Designing a minibinder against a DUF6922 domain-containing protein

The site on this bacterial DUF6922 domain-containing protein poses a problem of mixed chemistry. Its mostly helical surface places aromatic and aliphatic side chains beside charged ones, so a binder has to cover nonpolar groups without stranding charges away from water.

The target sequence, which may be one domain of the protein, was: MNNASQIILYNIFMTLPLFVAQYFWGDNLQEINLEKHAKYIAQTLLERGDTEALNWLFSVFPKQVIKKNLPDLKMSKKSTHFWKIYLS

The starting design, a 69-residue minibinder that met the target with two helices, was: NNAAEAAERTEREDRIDARIAKKFRPILFEEIKEATRPQGLSNAELGKLADKRIAEFMKEVDEISKAEQ

Every structure and outcome described here was computed, and none rests on a binding measurement.

Step 1 made I16D in the binder's first helix, where Ile16 lay against target Lys78. The mutation was predicted to be neutral and was not kept. Asp16 hardly reached the lysine, and binder Asp62 lost its salt bridge to it, so the added negative charge apparently brought no useful pairing.

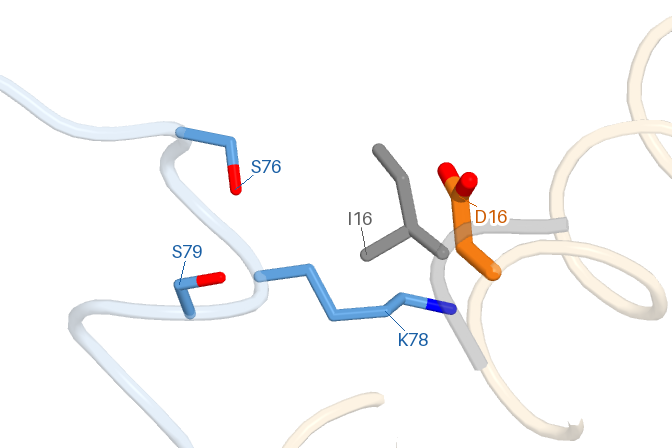
I16D beside target Ser76, Lys78 and Ser79, with the old side chain gray, the new one orange and the target residues blue. Dashes in these pictures mark polar contacts in a single prediction; a bond that most other predictions lack is treated as absent in the text.

Step 2, F24A, removed a first-helix ring that touched target Phe82 and Tyr86. The predicted effect was large and positive, and this variant became the running best. Ala24 still met Phe82, while binder Ile27 and Leu28 gained contact with Tyr86, and binder Ile20 with target Lys78. The bulky ring had probably kept its neighbours from settling onto the target.

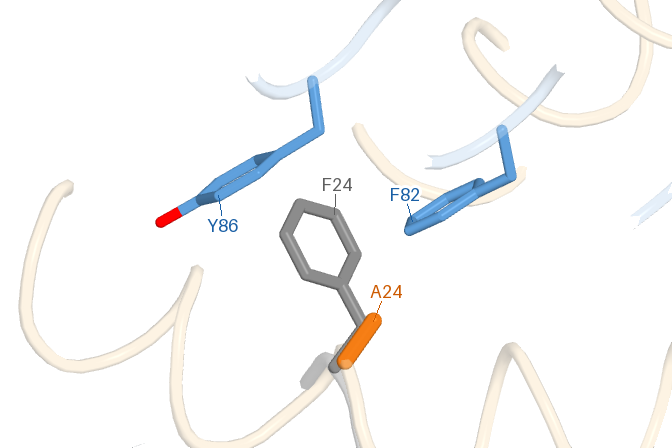
F24A with target Phe82 and Tyr86.

Step 3 tried A24L at the same position, where alanine rested on target Phe82. The variant was expected to be a weaker binder, and alanine stayed. Leu24 reached target Tyr86 as well, but binder Ile27 lost that residue, and binder Ile20 and Phe57 lost target Lys78 and Phe82, respectively. Like phenylalanine, leucine seemed to make its own contact at its neighbours' expense.

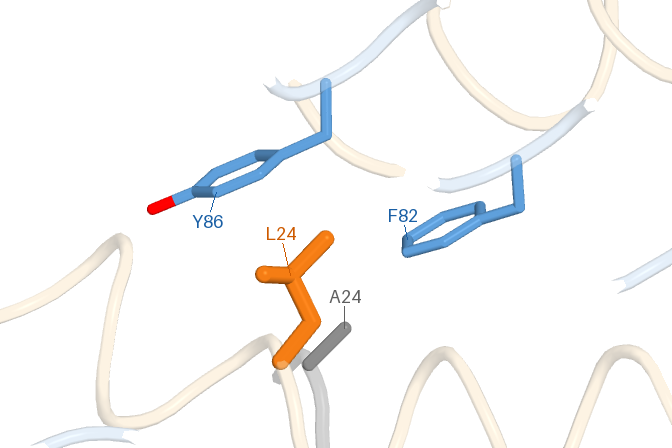
A24L with target Phe82 and Tyr86.

In step 4, E60D shortened a second-helix glutamate that leaned on target Ile85. This was predicted to be severely damaging and was dropped. No reliable complex emerged, leaving no contacts to inspect. Since the charge was unchanged, the extra methylene of glutamate, or its greater preference for a helix, may have mattered.

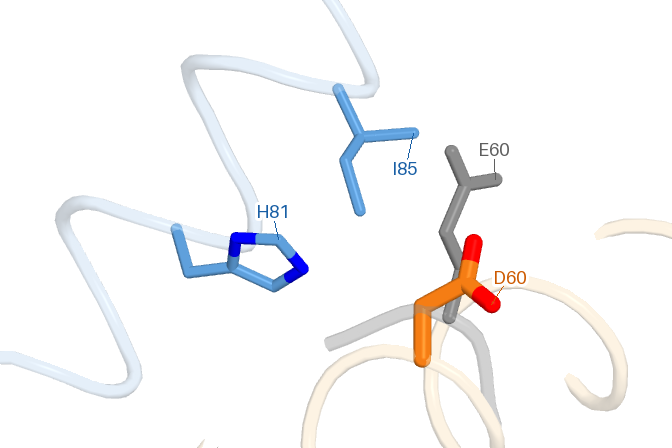
E60D near target His81 and Ile85.

Step 5 combined K22H in the first helix with D62Q in the second. Lys22 only grazed target Thr51, whereas Asp62 formed a salt bridge with target Lys78. The predicted effect was strongly negative, and neither mutation was kept. The binder's placement became uncertain. Loss of the charge pair is a possible cause, but the two mutations were not tested separately.

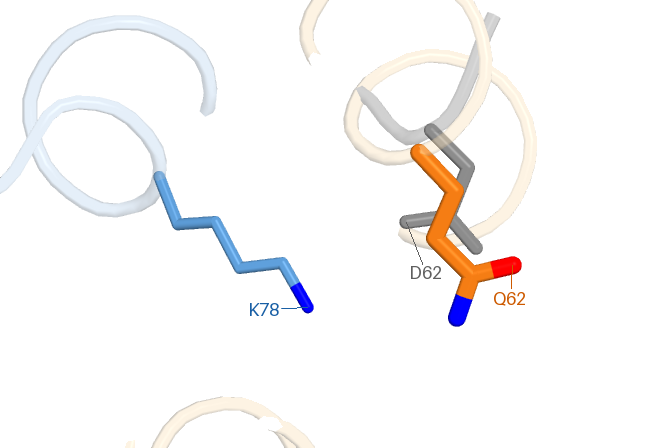
D62Q beside target Lys78.

Step 6, E31K, reversed the charge of a first-helix residue that paired with target Lys63 and both touched and hydrogen-bonded to target Tyr86. It was predicted to be highly deleterious and was discarded. There was no dependable model of the complex, but setting one lysine opposite another plausibly turned attraction into repulsion.

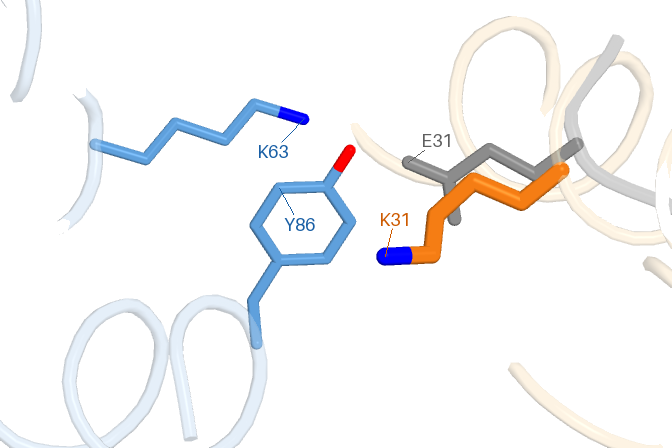
E31K with target Lys63 and Tyr86.

Step 7 paired I27R with E68Y. Ile27, in the first helix, sat against target Leu54 and Tyr86, and Glu68, late in the second, hydrogen-bonded to target His81. The variant was expected to be a much weaker binder and was set aside. Its position on the target was unresolved. Arginine may have been costly to bury in a nonpolar patch, though the tyrosine could also have contributed.

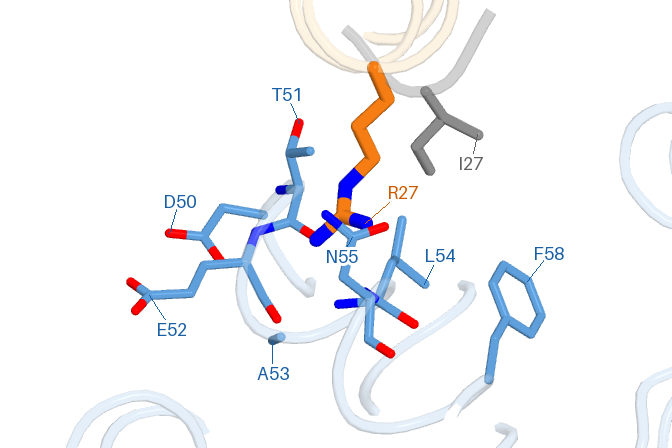
I27R, laid onto the earlier design's pose, near target Thr51, Leu54, Asn55 and Phe58.

Step 8 changed two first-helix isoleucines through I20R and I27V. Ile20 contacted target Lys78 and Phe82, and Ile27 contacted target Leu54 and Tyr86. Together the mutations were predicted to be very damaging, and both were dropped. No trustworthy arrangement was found. An arginine near a lysine and an aromatic ring was the likelier chemical liability, but this step could not establish that.

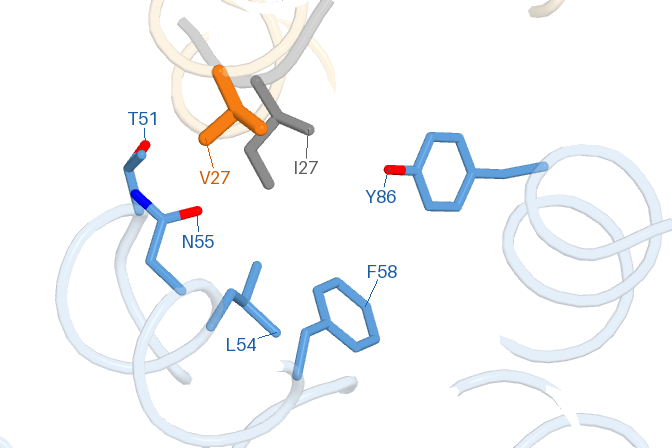
I27V, overlaid on the earlier design's pose, near target Leu54, Phe58 and Tyr86.

Step 9 introduced E13W and I27K, both in the first helix. Glu13 had only marginal contact with target Lys78, while Ile27 still lay on target Leu54 and Tyr86. The predicted effect was sharply negative, leaving the running best unchanged. The complex could not be modelled with confidence. A charge at position 27 was again suspect, although the large tryptophan could not be excluded.

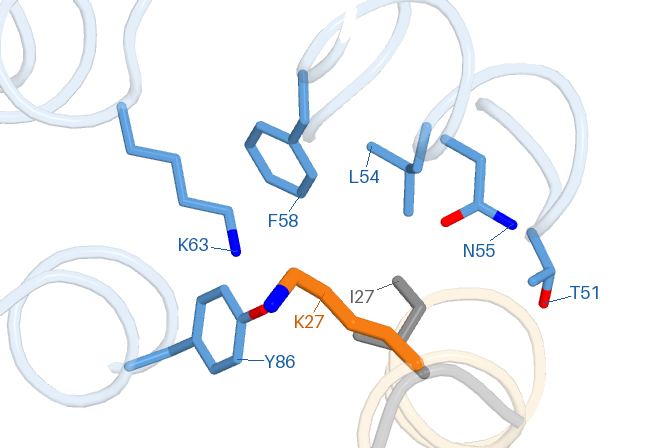
I27K, superimposed on the earlier design's pose, near target Leu54, Phe58, Lys63 and Tyr86.

In step 10, L28F enlarged a first-helix leucine that touched target Tyr86. The mutation was predicted to be strongly deleterious and was not retained. No clear binding geometry remained to explain this, but a rigid ring may not have fitted the space that leucine occupied.

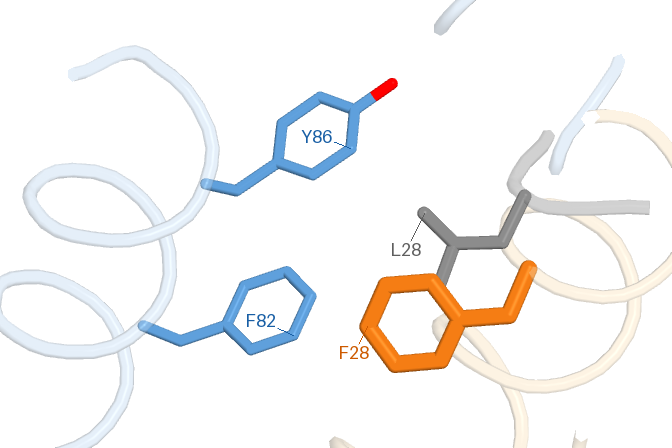
L28F beside target Phe82 and Tyr86.

Step 11, V61T, put a hydroxyl in the second helix where valine met target Lys78, His81 and Phe82. It was predicted to be tolerated, without an advantage, so valine stayed. Thr61 kept Lys78 and His81 but lost Phe82, while binder Arg19 gained a salt bridge to target Glu47 and a hydrogen bond to its backbone. These changes may have offset one another.

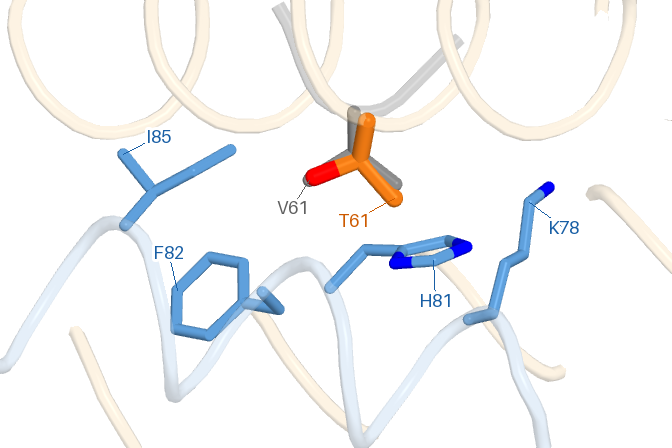
V61T among target Lys78, His81, Phe82 and Ile85.

Step 12 made I16Q, replacing the first-helix isoleucine that rested against target Lys78. The variant was expected to be a much stronger binder and became the running best. Gln16 preserved that contact and added a hydrogen bond to Ser76 in a target loop. Binder Lys23 gained a hydrogen bond to the backbone of target Gly49, although binder Asp62 lost its salt bridge. Glutamine apparently combined a polar tip with the reach that aspartate had lacked.

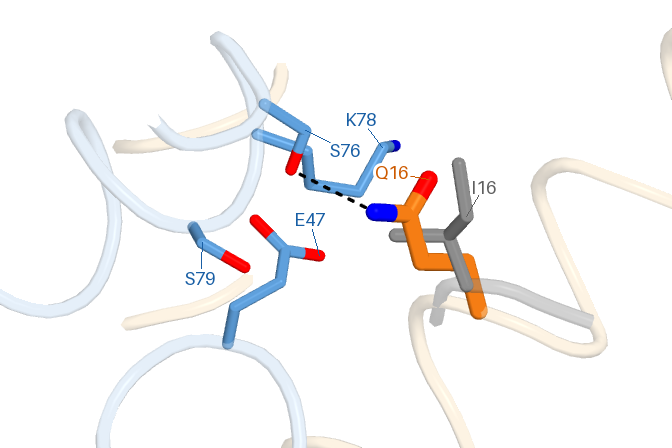
I16Q with target Glu47, Ser76, Lys78 and Ser79.

Step 13, I20E, placed an acid one turn farther along, where isoleucine touched target Lys78 and Phe82. A large negative effect was predicted, and isoleucine remained. The binder had no well-defined placement. Burying a carboxylate against Phe82 probably cost more than the nearby lysine could repay, consistent with the earlier variant carrying arginine here.

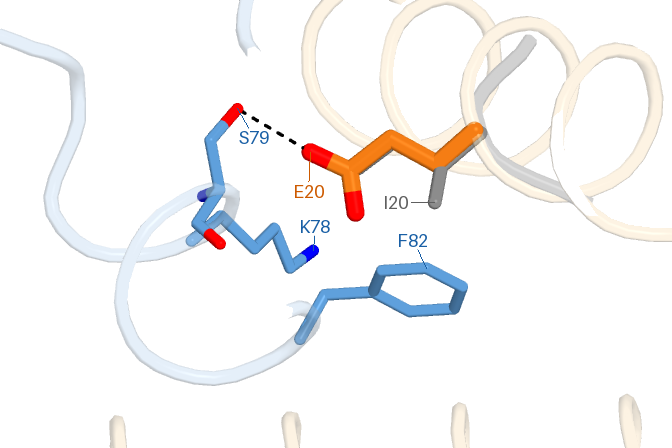
I20E near target Lys78, Ser79 and Phe82.

Step 14 tested I27Y alone, at the binder position lying against target Leu54 and Tyr86. It was predicted to be severely deleterious and was discarded. Without a reliable complex the cause was uncertain, but tyrosine is uncharged, which suggested that excess bulk was also a problem here.

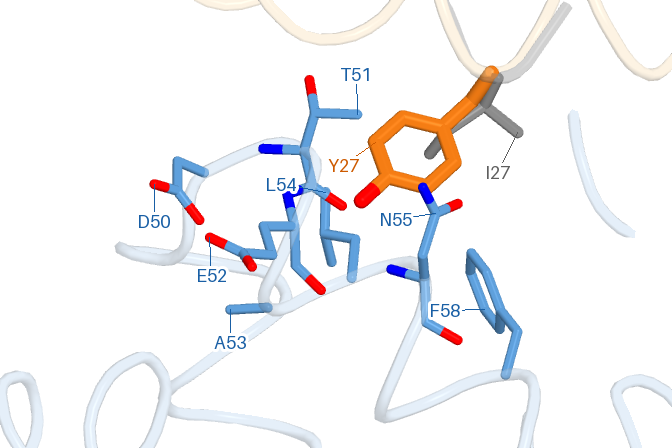
I27Y, laid onto the earlier design's pose, near target Thr51, Leu54, Asn55 and Phe58.

Step 15 joined D17V in the first helix with F57I in the second. Asp17 lay against target Lys78 and formed a salt bridge with it, and Phe57 touched target Phe82, Ile85 and Tyr86. The pair was predicted to be beneficial, and both entered the running best. Val17 contacted Lys78 and Phe82, while Ile57 kept the ring's partners. Binder Asp14 took over the salt bridge, and binder Gln16 gained a hydrogen bond to the backbone of target Glu47, though binder Lys23 lost its bonds to the target backbone at Leu46 and Glu47. Fuller nonpolar coverage of Phe82 may have helped, but neither mutation can be credited alone.

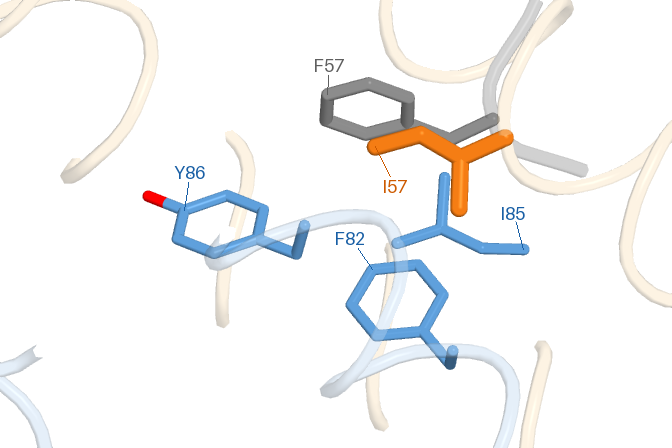
F57I with target Phe82, Ile85 and Tyr86.

Step 16 made P26V and E31D in the first helix. Pro26 touched target Thr51, and Glu31 paired with target Lys63 and hydrogen-bonded to target Tyr86. The combination was predicted to be neutral and was not carried forward. Val26 kept Thr51 and Asp31 kept the salt bridge, but Tyr86 lost both the hydrogen bond and its contact with binder Leu28. New hydrogen bonds from binder Lys23 to the target backbone at Arg48 and Gly49 may have compensated. Taken with E31K, this suggested that charge mattered more than length at position 31.

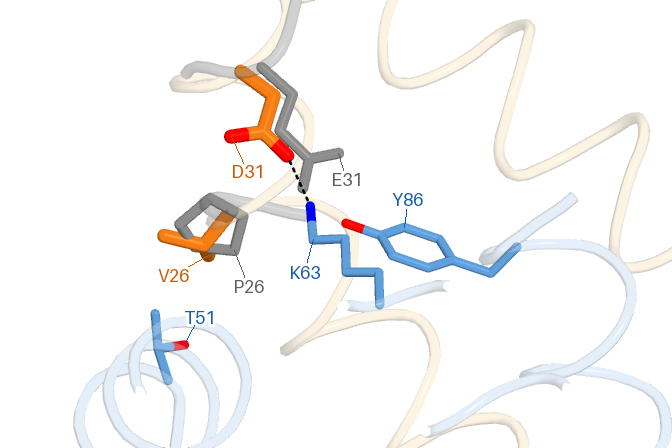
E31D and P26V with target Thr51, Lys63 and Tyr86.

Step 17 tried I27V alone, with Ile27 now contacting target Thr51, Leu54, Asn55 and Phe58. The mutation was predicted to be tolerated but no better, so isoleucine stayed. Val27 retained only Phe58, while binder Leu28 gained a backbone hydrogen bond to target Tyr86 and binder Glu31 settled against that ring, perhaps balancing the loss. This pointed to I20R as the main liability in step 8, although the surrounding sequence had since changed.

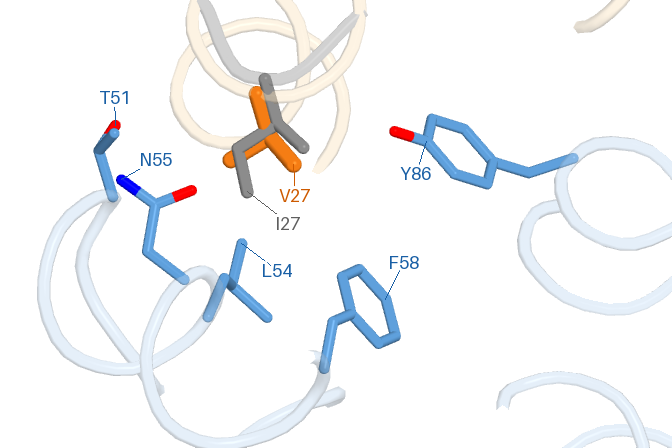
I27V with target Thr51, Leu54, Asn55, Phe58 and Tyr86.

The best design overall came from step 15 and carried I16Q, D17V, F24A and F57I. It had a confidently modelled interface and was expected to be a much stronger binder than the start.

Its sequence was: NNAAEAAERTEREDRQVARIAKKARPILFEEIKEATRPQGLSNAELGKLADKRIAEIMKEVDEISKAEQ

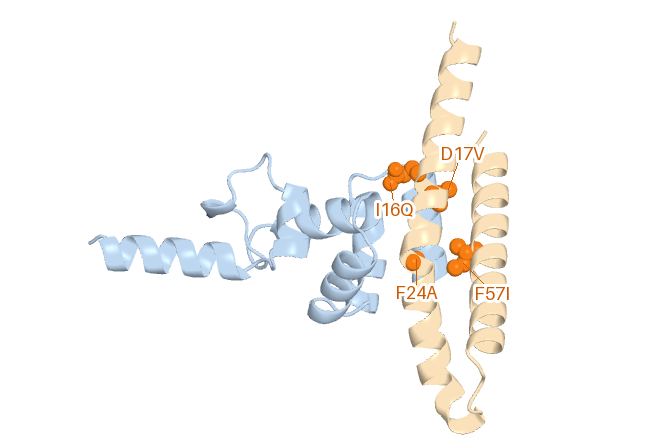
The whole final complex, with the target pale blue, the binder pale orange and the side chains that differ from the start as orange spheres.

The predictions favored a binder that covered target Phe82 and its neighbours with compact nonpolar side chains: Val17, Ile20, Ala24 and Leu28 on the first helix, and Ile57 and Val61 on the second, with threonine tolerated at 61. Binder position 27 suited isoleucine or valine facing target Phe58. Around this core, they favored glutamine at 16 within reach of target Glu47 or Ser76, an acid at 31 opposite target Lys63, and glutamate at 60 against target Ile85. They argued against larger residues at 24, the aromatic replacements tried at 27 and 28, a positive charge at 31, a shorter acid at 60, and charge at 20 or, less certainly, at 27.